# Nanobody mutations at the strand surface of Laceyella YqfC

The nanobody covered a surface of strands and adjoining loops on the Laceyella sporulation protein YqfC, where hydrophobic side chains lay among polar and charged ones. All structures and binding outcomes described here were computed, not measured.

Target sequence: MRKWASDFFDLPADVTQELPRVEMLGSSQCLVENIRDVERFEPQQLTLKLTQGRLSIRGQSLNIKTITPGMILIEGQIHSLSYEE

Starting nanobody: DVQLQESGGGSVQAGGSLTLSCTASGLTFDDDLMGWYRQAPGKERELIATIEIDGATWYKDSVQGRFIITRDNTGDNTKSTVTLQMNRLKPEDTAVYYCNTPASAFNPGTWGQGTRVTVSS

Co-folded model of the target and the binder:
Amino acid sequence: MRKWASDFFDLPADVTQELPRVEMLGSSQCLVENIRDVERFEPQQLTLKLTQGRLSIRGQSLNIKTITPGMILIEGQIHSLSYEE
Amino acid sequence: DVQLQESGGGSVQAGGSLTLSCTASGLTFDDDLMGWYRQAPGKERELIATIEIDGATWYKDSVQGRFIITRDNTGDNTKSTVTLQMNRLKPEDTAVYYCNTPASAFNPGTWGQGTRVTVSS
């Protein structure tokens, strides 16, 4: 069993920098950390600007459930994620 | 259903300030997130700031540090006043400003008429 938050606290410095982290709960929720901006916001596609490049999230009925500094929670039917320049 | 009315737009010189207001009613328990958008001539509408019912905020990079979004809820959270304080305005901020929930296309009819902001150099 993995230890809880203490393992995350001890992670290398690149985890604390502006590297994106993507967490999926099945195909219905996507949490993206360390985003810079929301460039495209449509029911079939969200495009998130990152420190380097962009993350395109494609699907159907996509919605922003929560957005805070450096974090966005997306809900819907998620079909694909692609890292783009 | 959800009703949105923006106000507070006008003309200012670069470096100036304006405060926009949005009155929202008909909100449901699921309408926790409110946002400000803007649309410049010939451009697509862009999301620039959000605020959750508990006060957590997000800002687009181009407005971070200059704009402040606040929210005051009344009733059983079915009505809100959302305010956008815009400081150090630039000509690039010239646009029609709208408030809405950032839900997907499920709320296409919720857009208000917007409020025009013109920033002259």

Numbering is sequential along each chain and follows no antibody scheme. Initially, binder Leu33, Thr50 and Trp58 gathered around target Ile67, while binder Lys60 and Asp61 formed salt bridges with target Asp37 and Arg36, respectively. Each mutant was built from and compared with the template, meaning the best design at that point.

## CDR3 and the CDR2 edge

Ser104Ile replaced a CDR3 serine that had no stable contact with the target. It rendered the binder neither more nor less potent in predicted binding and was not kept. Isoleucine found no partner either, so its hydrophobic surface probably went unused.

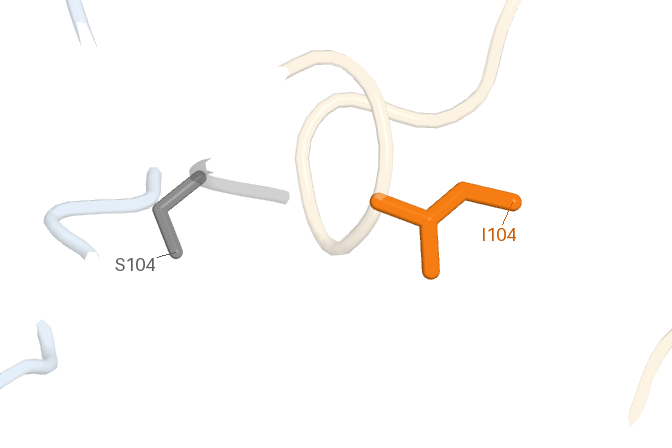
Ser104Ile, overlaid on the new pose, with the old side chain gray and the new one orange; target residues, otherwise blue, were too distant to draw. These views use one predicted model apiece and draw its polar contacts as dashes; the text counts only contacts that most of the models share.

Thr57Pro and Ser104Gly changed that same serine and a CDR2 threonine that grazed target Ile67, Thr68 and Pro69. The pair appeared inconsequential for predicted binding, and the template stood. Proline brushed only target Pro69 and glycine made no lasting contact, suggesting that both positions were peripheral.

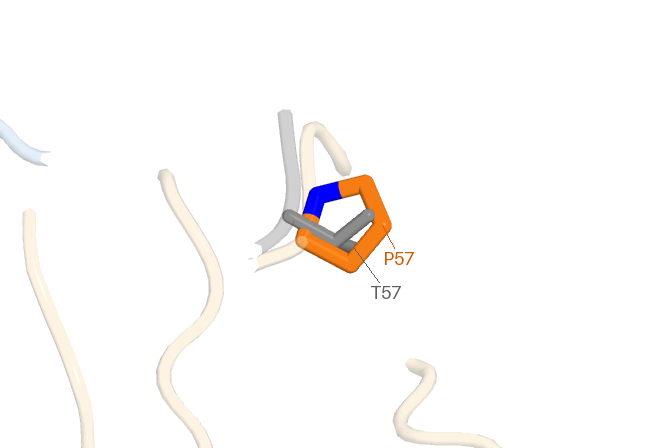
Thr57Pro, with no target residue near enough to draw.

Ala103Val and Ala105Val enlarged two CDR3 alanines, the first hydrogen-bonded through its backbone to target Asn63, the second without a steady partner. The variant was predicted to bind about equally well and was set aside. Binder Val105 packed against target Phe41 and binder Glu44 gained a salt bridge to target Arg40, but Val103 lost the hydrogen bond. Gains and losses may have cancelled.

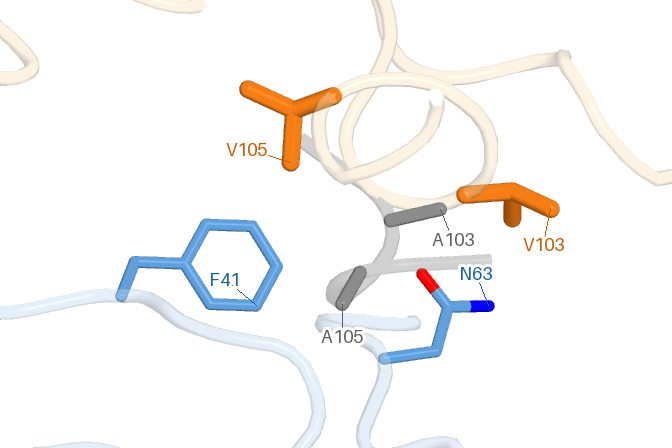
Ala103Val and Ala105Val, overlaid on the new pose, with target Phe41 and Asn63.

Thr50Ser trimmed a CDR2 residue resting on target Ile67, while Phe106Leu replaced a CDR3 ring with no settled contact. The binder bearing both was modelled to engage the target about as tightly as the template, which was retained. Leucine reached target Pro43 and Ser61, perhaps offsetting serine's lighter touch on Ile67.

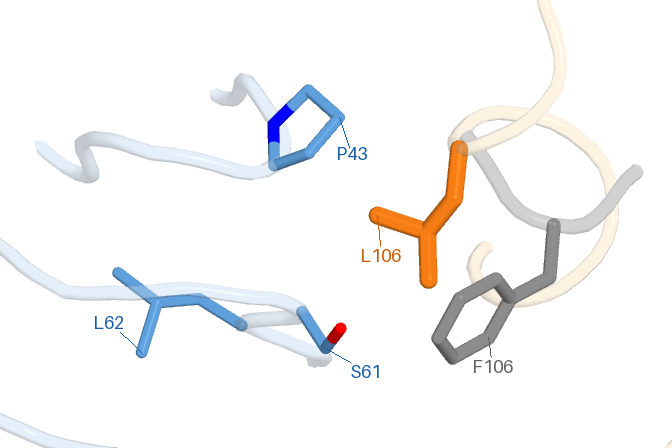
Phe106Leu beside target Pro43, Ser61 and Leu62.

Ser104Asn put an amide in place of the unengaged CDR3 serine. With this mutation, the complex was expected to form about as readily, and the template stayed. Asparagine also lacked a partner, consistent with a position outside the interface.

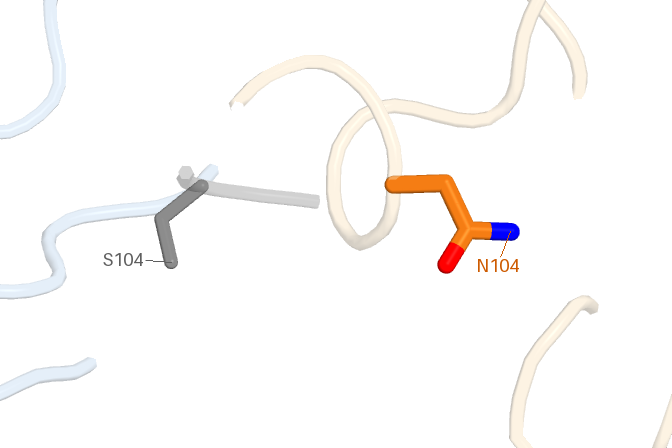
Ser104Asn, overlaid on the new pose, with no target residue in drawing range.

## The patch around target Ile67

Trp58Thr removed a CDR2 ring lying against target Val38, Ile67 and Thr68, and Ser104Met lengthened the free serine. Together they rendered the binder less potent in predicted binding and were dropped. The mutant could not be placed reliably on the target. Loss of the broad aromatic surface was a plausible cause, although neither mutation was tested alone.

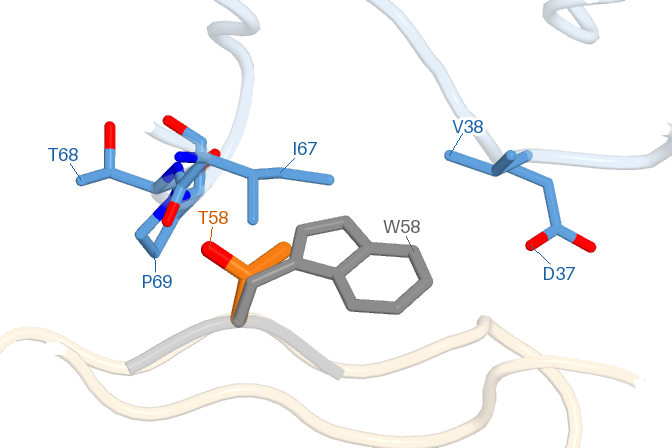
Trp58Thr, overlaid on the template's pose, with target Asp37, Val38, Ile67, Thr68 and Pro69.

Leu33Phe enlarged the CDR1 leucine packed against target Ile67. It appeared detrimental to predicted binding, so leucine stayed. No dependable binding geometry emerged, leaving it a conjecture that the rigid ring crowded this patch.

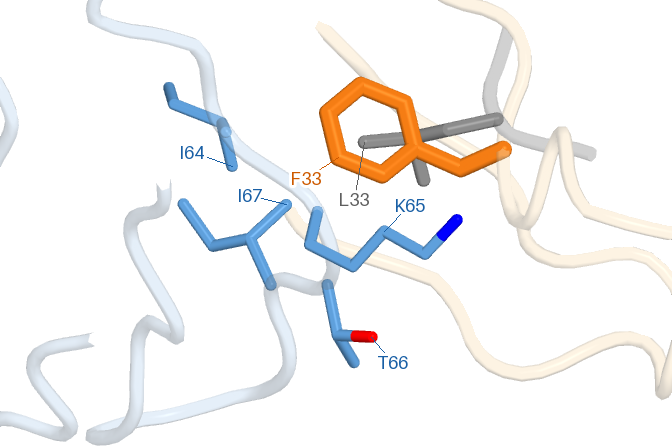
Leu33Phe with target Ile64, Lys65, Thr66 and Ile67.

## The target strand from Asn63 to Thr68

Pro102Gly replaced a CDR3 proline that only skimmed target Phe41, Asn63 and Ile64. The variant was predicted to bind far better and became the template. Glycine formed a backbone-to-backbone hydrogen bond with target Ile64, and the pose shifted. Binder Asp32 gained a salt bridge to target Lys65, binder Arg45 met target Phe41, and binder Leu47 took over from Trp58 against target Val38. Proline restricts the backbone and lacks an amide hydrogen, so glycine probably freed the loop to pair with the strand.

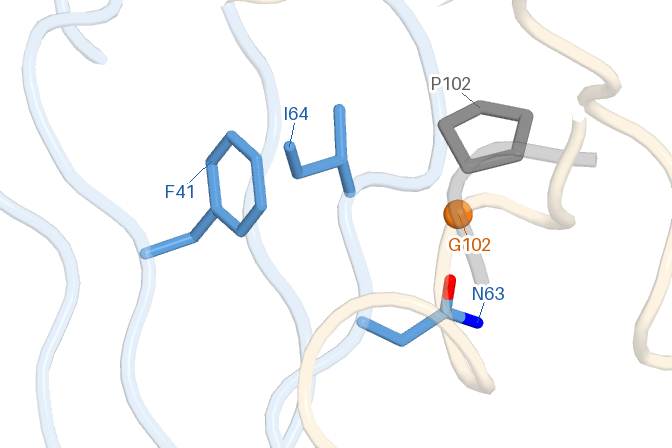
Pro102Gly with target Phe41, Asn63 and Ile64.

Ala103Asp charged the neighboring alanine, which both packed against target Asn63 and hydrogen-bonded to it through the backbone. The binder bearing it was computed to engage the target less tightly than the template and was discarded. Aspartate kept the packing but lost the bond, possibly because its carboxylate sat poorly against the strand. Valine had lost that bond without a net penalty, but in the earlier pose and alongside another mutation.

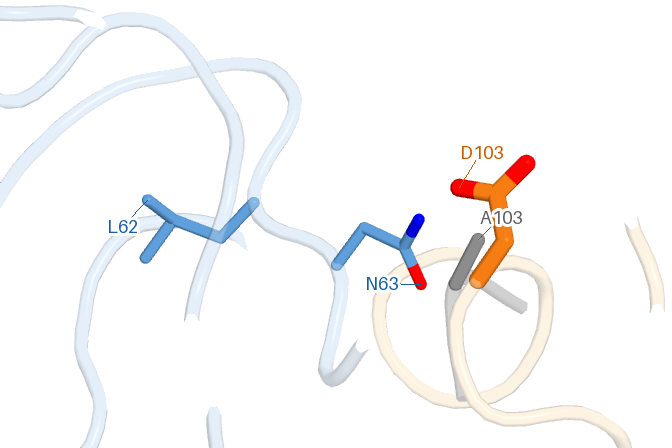
Ala103Asp beside target Leu62 and Asn63.

Glu52Gln neutralized a CDR2 glutamate in glancing contact with target Thr66 and Ile67, while Ser104Gln replaced the still unengaged serine. With both, the complex was expected to form more readily, and both entered the template. Binder Gln52 packed against target Thr66 and hydrogen-bonded to the Ile67 backbone. Binder Leu33 also reached Thr66, and binder Lys60 bonded to the backbone of target Val38. An amide can donate a hydrogen bond where a carboxylate cannot, which may explain the gain. Binder Gln104 made no stable contact, though its contribution was not isolated.

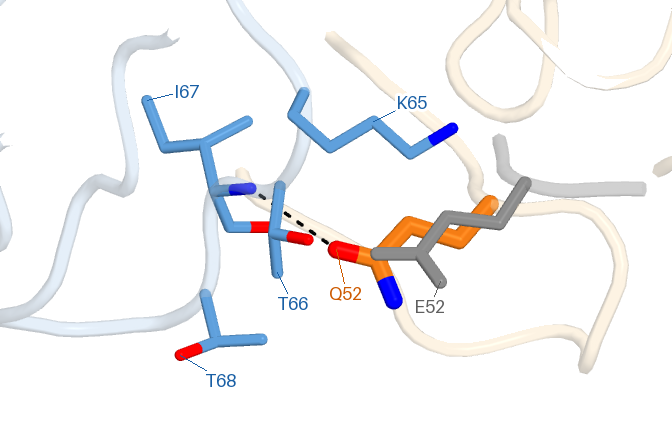
Glu52Gln with target Lys65, Thr66, Ile67 and Thr68.

## The surface around target Phe41

Ala105Met extended a CDR3 alanine that scarcely reached target Phe41. It appeared beneficial to predicted binding and was carried forward. Methionine packed against target Phe41 and Ile64, although the contacts just gained by binder Leu33 and Lys60 disappeared. Its long, flexible side chain probably bridged the hydrophobic surface, whereas valine, in the earlier pose, had reached only Phe41.

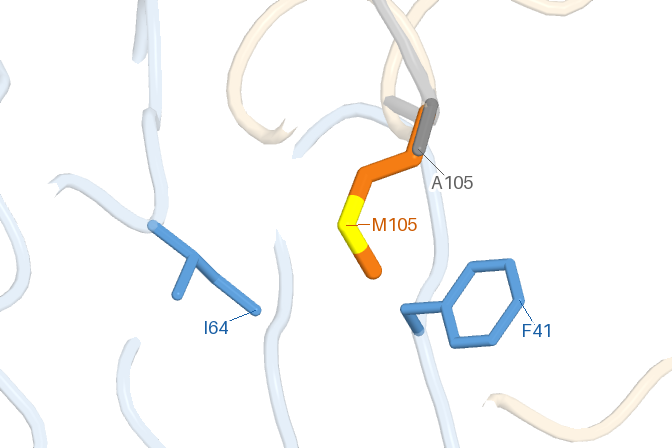
Ala105Met with target Phe41 and Ile64.

Leu33Pro altered the leucine now resting on target Ile64 and Ile67. It came with Phe106Trp, at a ring that by this stage lay against target Phe41, Pro43, Leu46, Leu62, Asn63 and Ile64. The variant was predicted to bind far worse and was rejected. Tryptophan held only target Pro43, proline met target Lys65, and binder Gly102 and Phe29 lost their backbone bonds to the strand. An oversized ring, a distorted CDR1 or both may have unseated the binder, despite some new framework contacts.

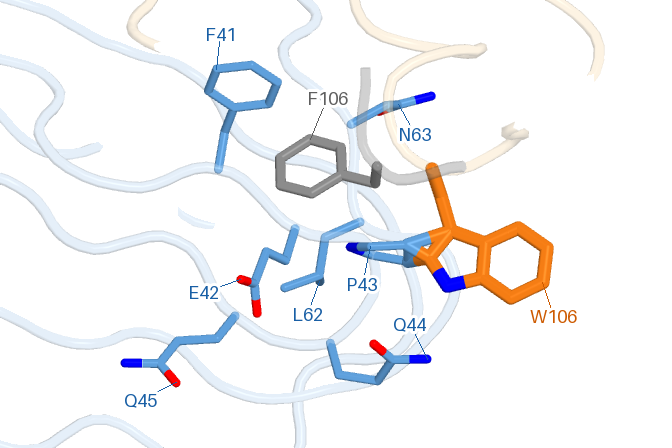
Phe106Trp with nearby target residues including Phe41, Pro43, Leu62 and Asn63.

## The CDR loops along target Lys65, Thr68 and Pro43

Phe29Tyr added a hydroxyl to a CDR1 residue whose backbone bonded to target Lys65. The binder bearing it was modelled to engage the target about as tightly as the template, which was kept. The bond persisted, as seemed reasonable for a backbone contact. Binder Lys60 regained its bond to target Val38, while binder Glu44 lost its packing against target Arg40.

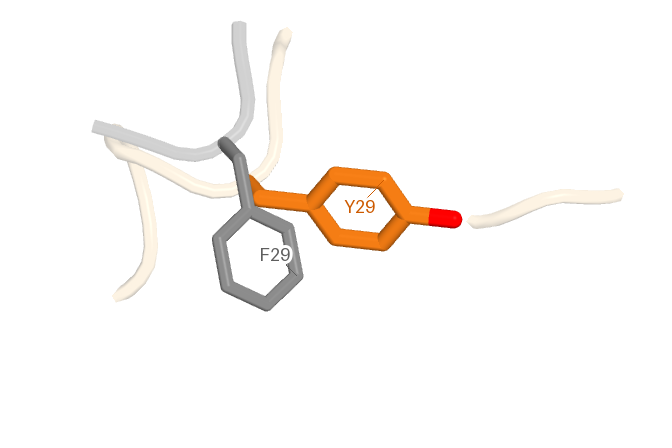
Phe29Tyr, with no target residue close enough to show.

Thr57Ser removed a methyl group from the threonine skirting target Ile67, Thr68 and Pro69. The complex was expected to form about as readily, and the mutation was not adopted. Serine grazed only Pro69, and binder Glu44 again left target Arg40, suggesting that the lost contacts mattered little.

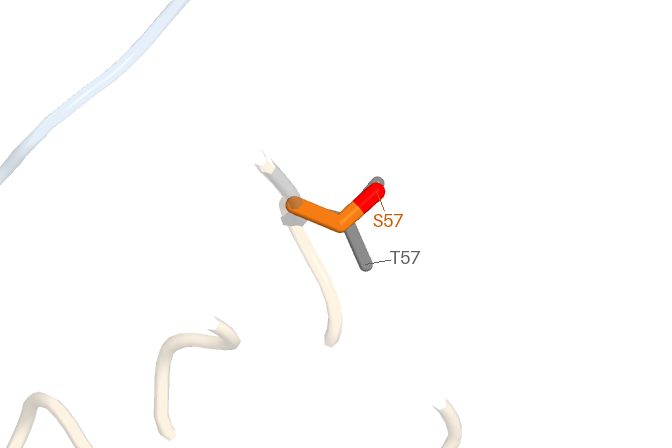
Thr57Ser, with no target residue within drawing distance.

Asp32Gly removed a CDR1 side chain now only brushing target Lys65, and Phe106Ser removed the ring seated among target Phe41, Leu46, Ile64 and their neighbors. The pair rendered the binder far less potent in predicted binding and was not kept. Glycine had no steady partner, although binder Asp30 gained a salt bridge to target Lys65. Serine touched target Pro43 and Ser61 and hydrogen-bonded to Asn63, while binder Leu47 moved from target Val38 to Phe41. The new polar contacts probably could not replace aromatic packing, but a looser CDR1 may also have contributed.

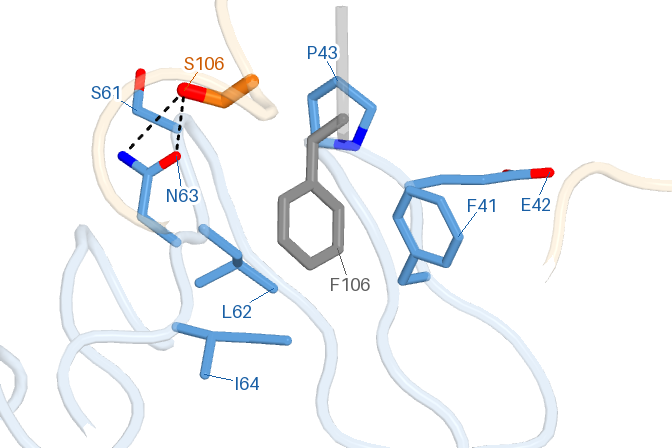
Phe106Ser with target residues including Phe41, Pro43, Ser61, Asn63 and Ile64.

Trp58Phe shrank the ring on target Ile67 and Thr68, and Pro108Glu replaced a CDR3 proline packed against target Pro43. The combination appeared detrimental to predicted binding, and the template stood. Phenylalanine kept the same partners, but glutamate hardly reached Pro43, and binder Phe29 and Glu44 lost their contacts with target Lys65 and Arg40. Either the smaller ring or the exchange of a rigid, nonpolar residue for a charged one could have been responsible.

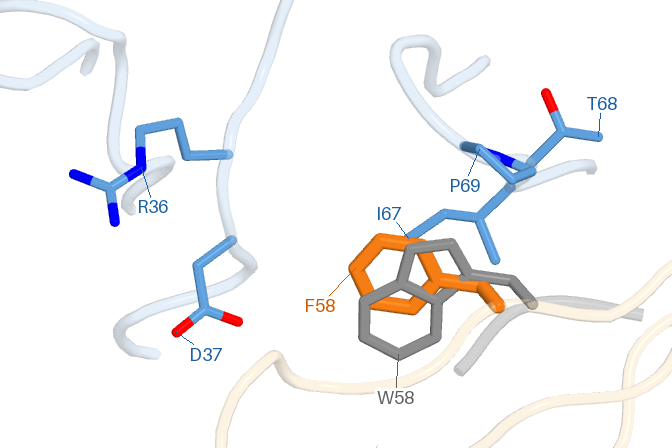
Trp58Phe with target Arg36, Asp37, Ile67, Thr68 and Pro69.

## The whole interface

The best design carried Glu52Gln, Pro102Gly, Ser104Gln and Ala105Met. It was predicted to bind far better than the starting nanobody, with a confidently modelled interface.

Final sequence: DVQLQESGGGSVQAGGSLTLSCTASGLTFDDDLMGWYRQAPGKERELIATIQIDGATWYKDSVQGRFIITRDNTGDNTKSTVTLQMNRLKPEDTAVYYCNTGAQMFNPGTWGQGTRVTVSS

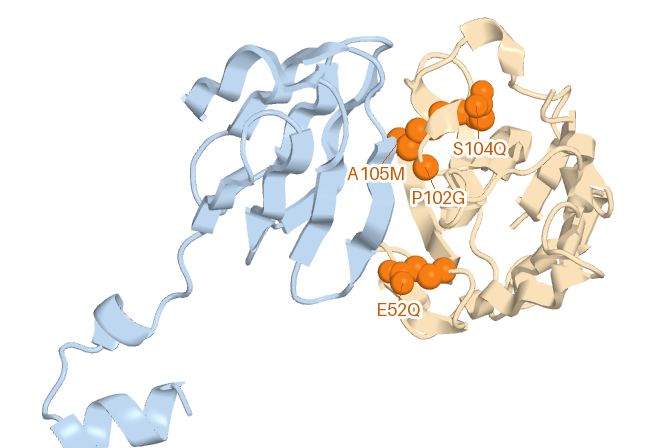
The final complex, with the target pale blue, the binder pale orange and the mutated side chains as orange spheres.

The predictions favored a binder that paired with the target strand and covered the hydrophobic surface beside it. Strand pairing called for glycine at binder position 102, against target Ile64, and a small alanine at 103, against target Asn63. An amide at binder position 52 probably helped farther along. Hydrophobic cover came from a long methionine at 105 and phenylalanine at 106, with framework Tyr37, Arg45 and Trp111 also surrounding target Phe41. Binder Leu33, Thr50 and Trp58 covered target Ile67, and binder Lys60 paired with target Asp37.

Binder positions 29, 57 and 104 seemed tolerant of change. The predictions argued against proline at 102, aspartate at 103 and phenylalanine at 33. On the weaker evidence of paired mutations, they also favored avoiding glycine at 32, proline at 33, a smaller residue at 58, tryptophan or serine at 106, and glutamate at 108.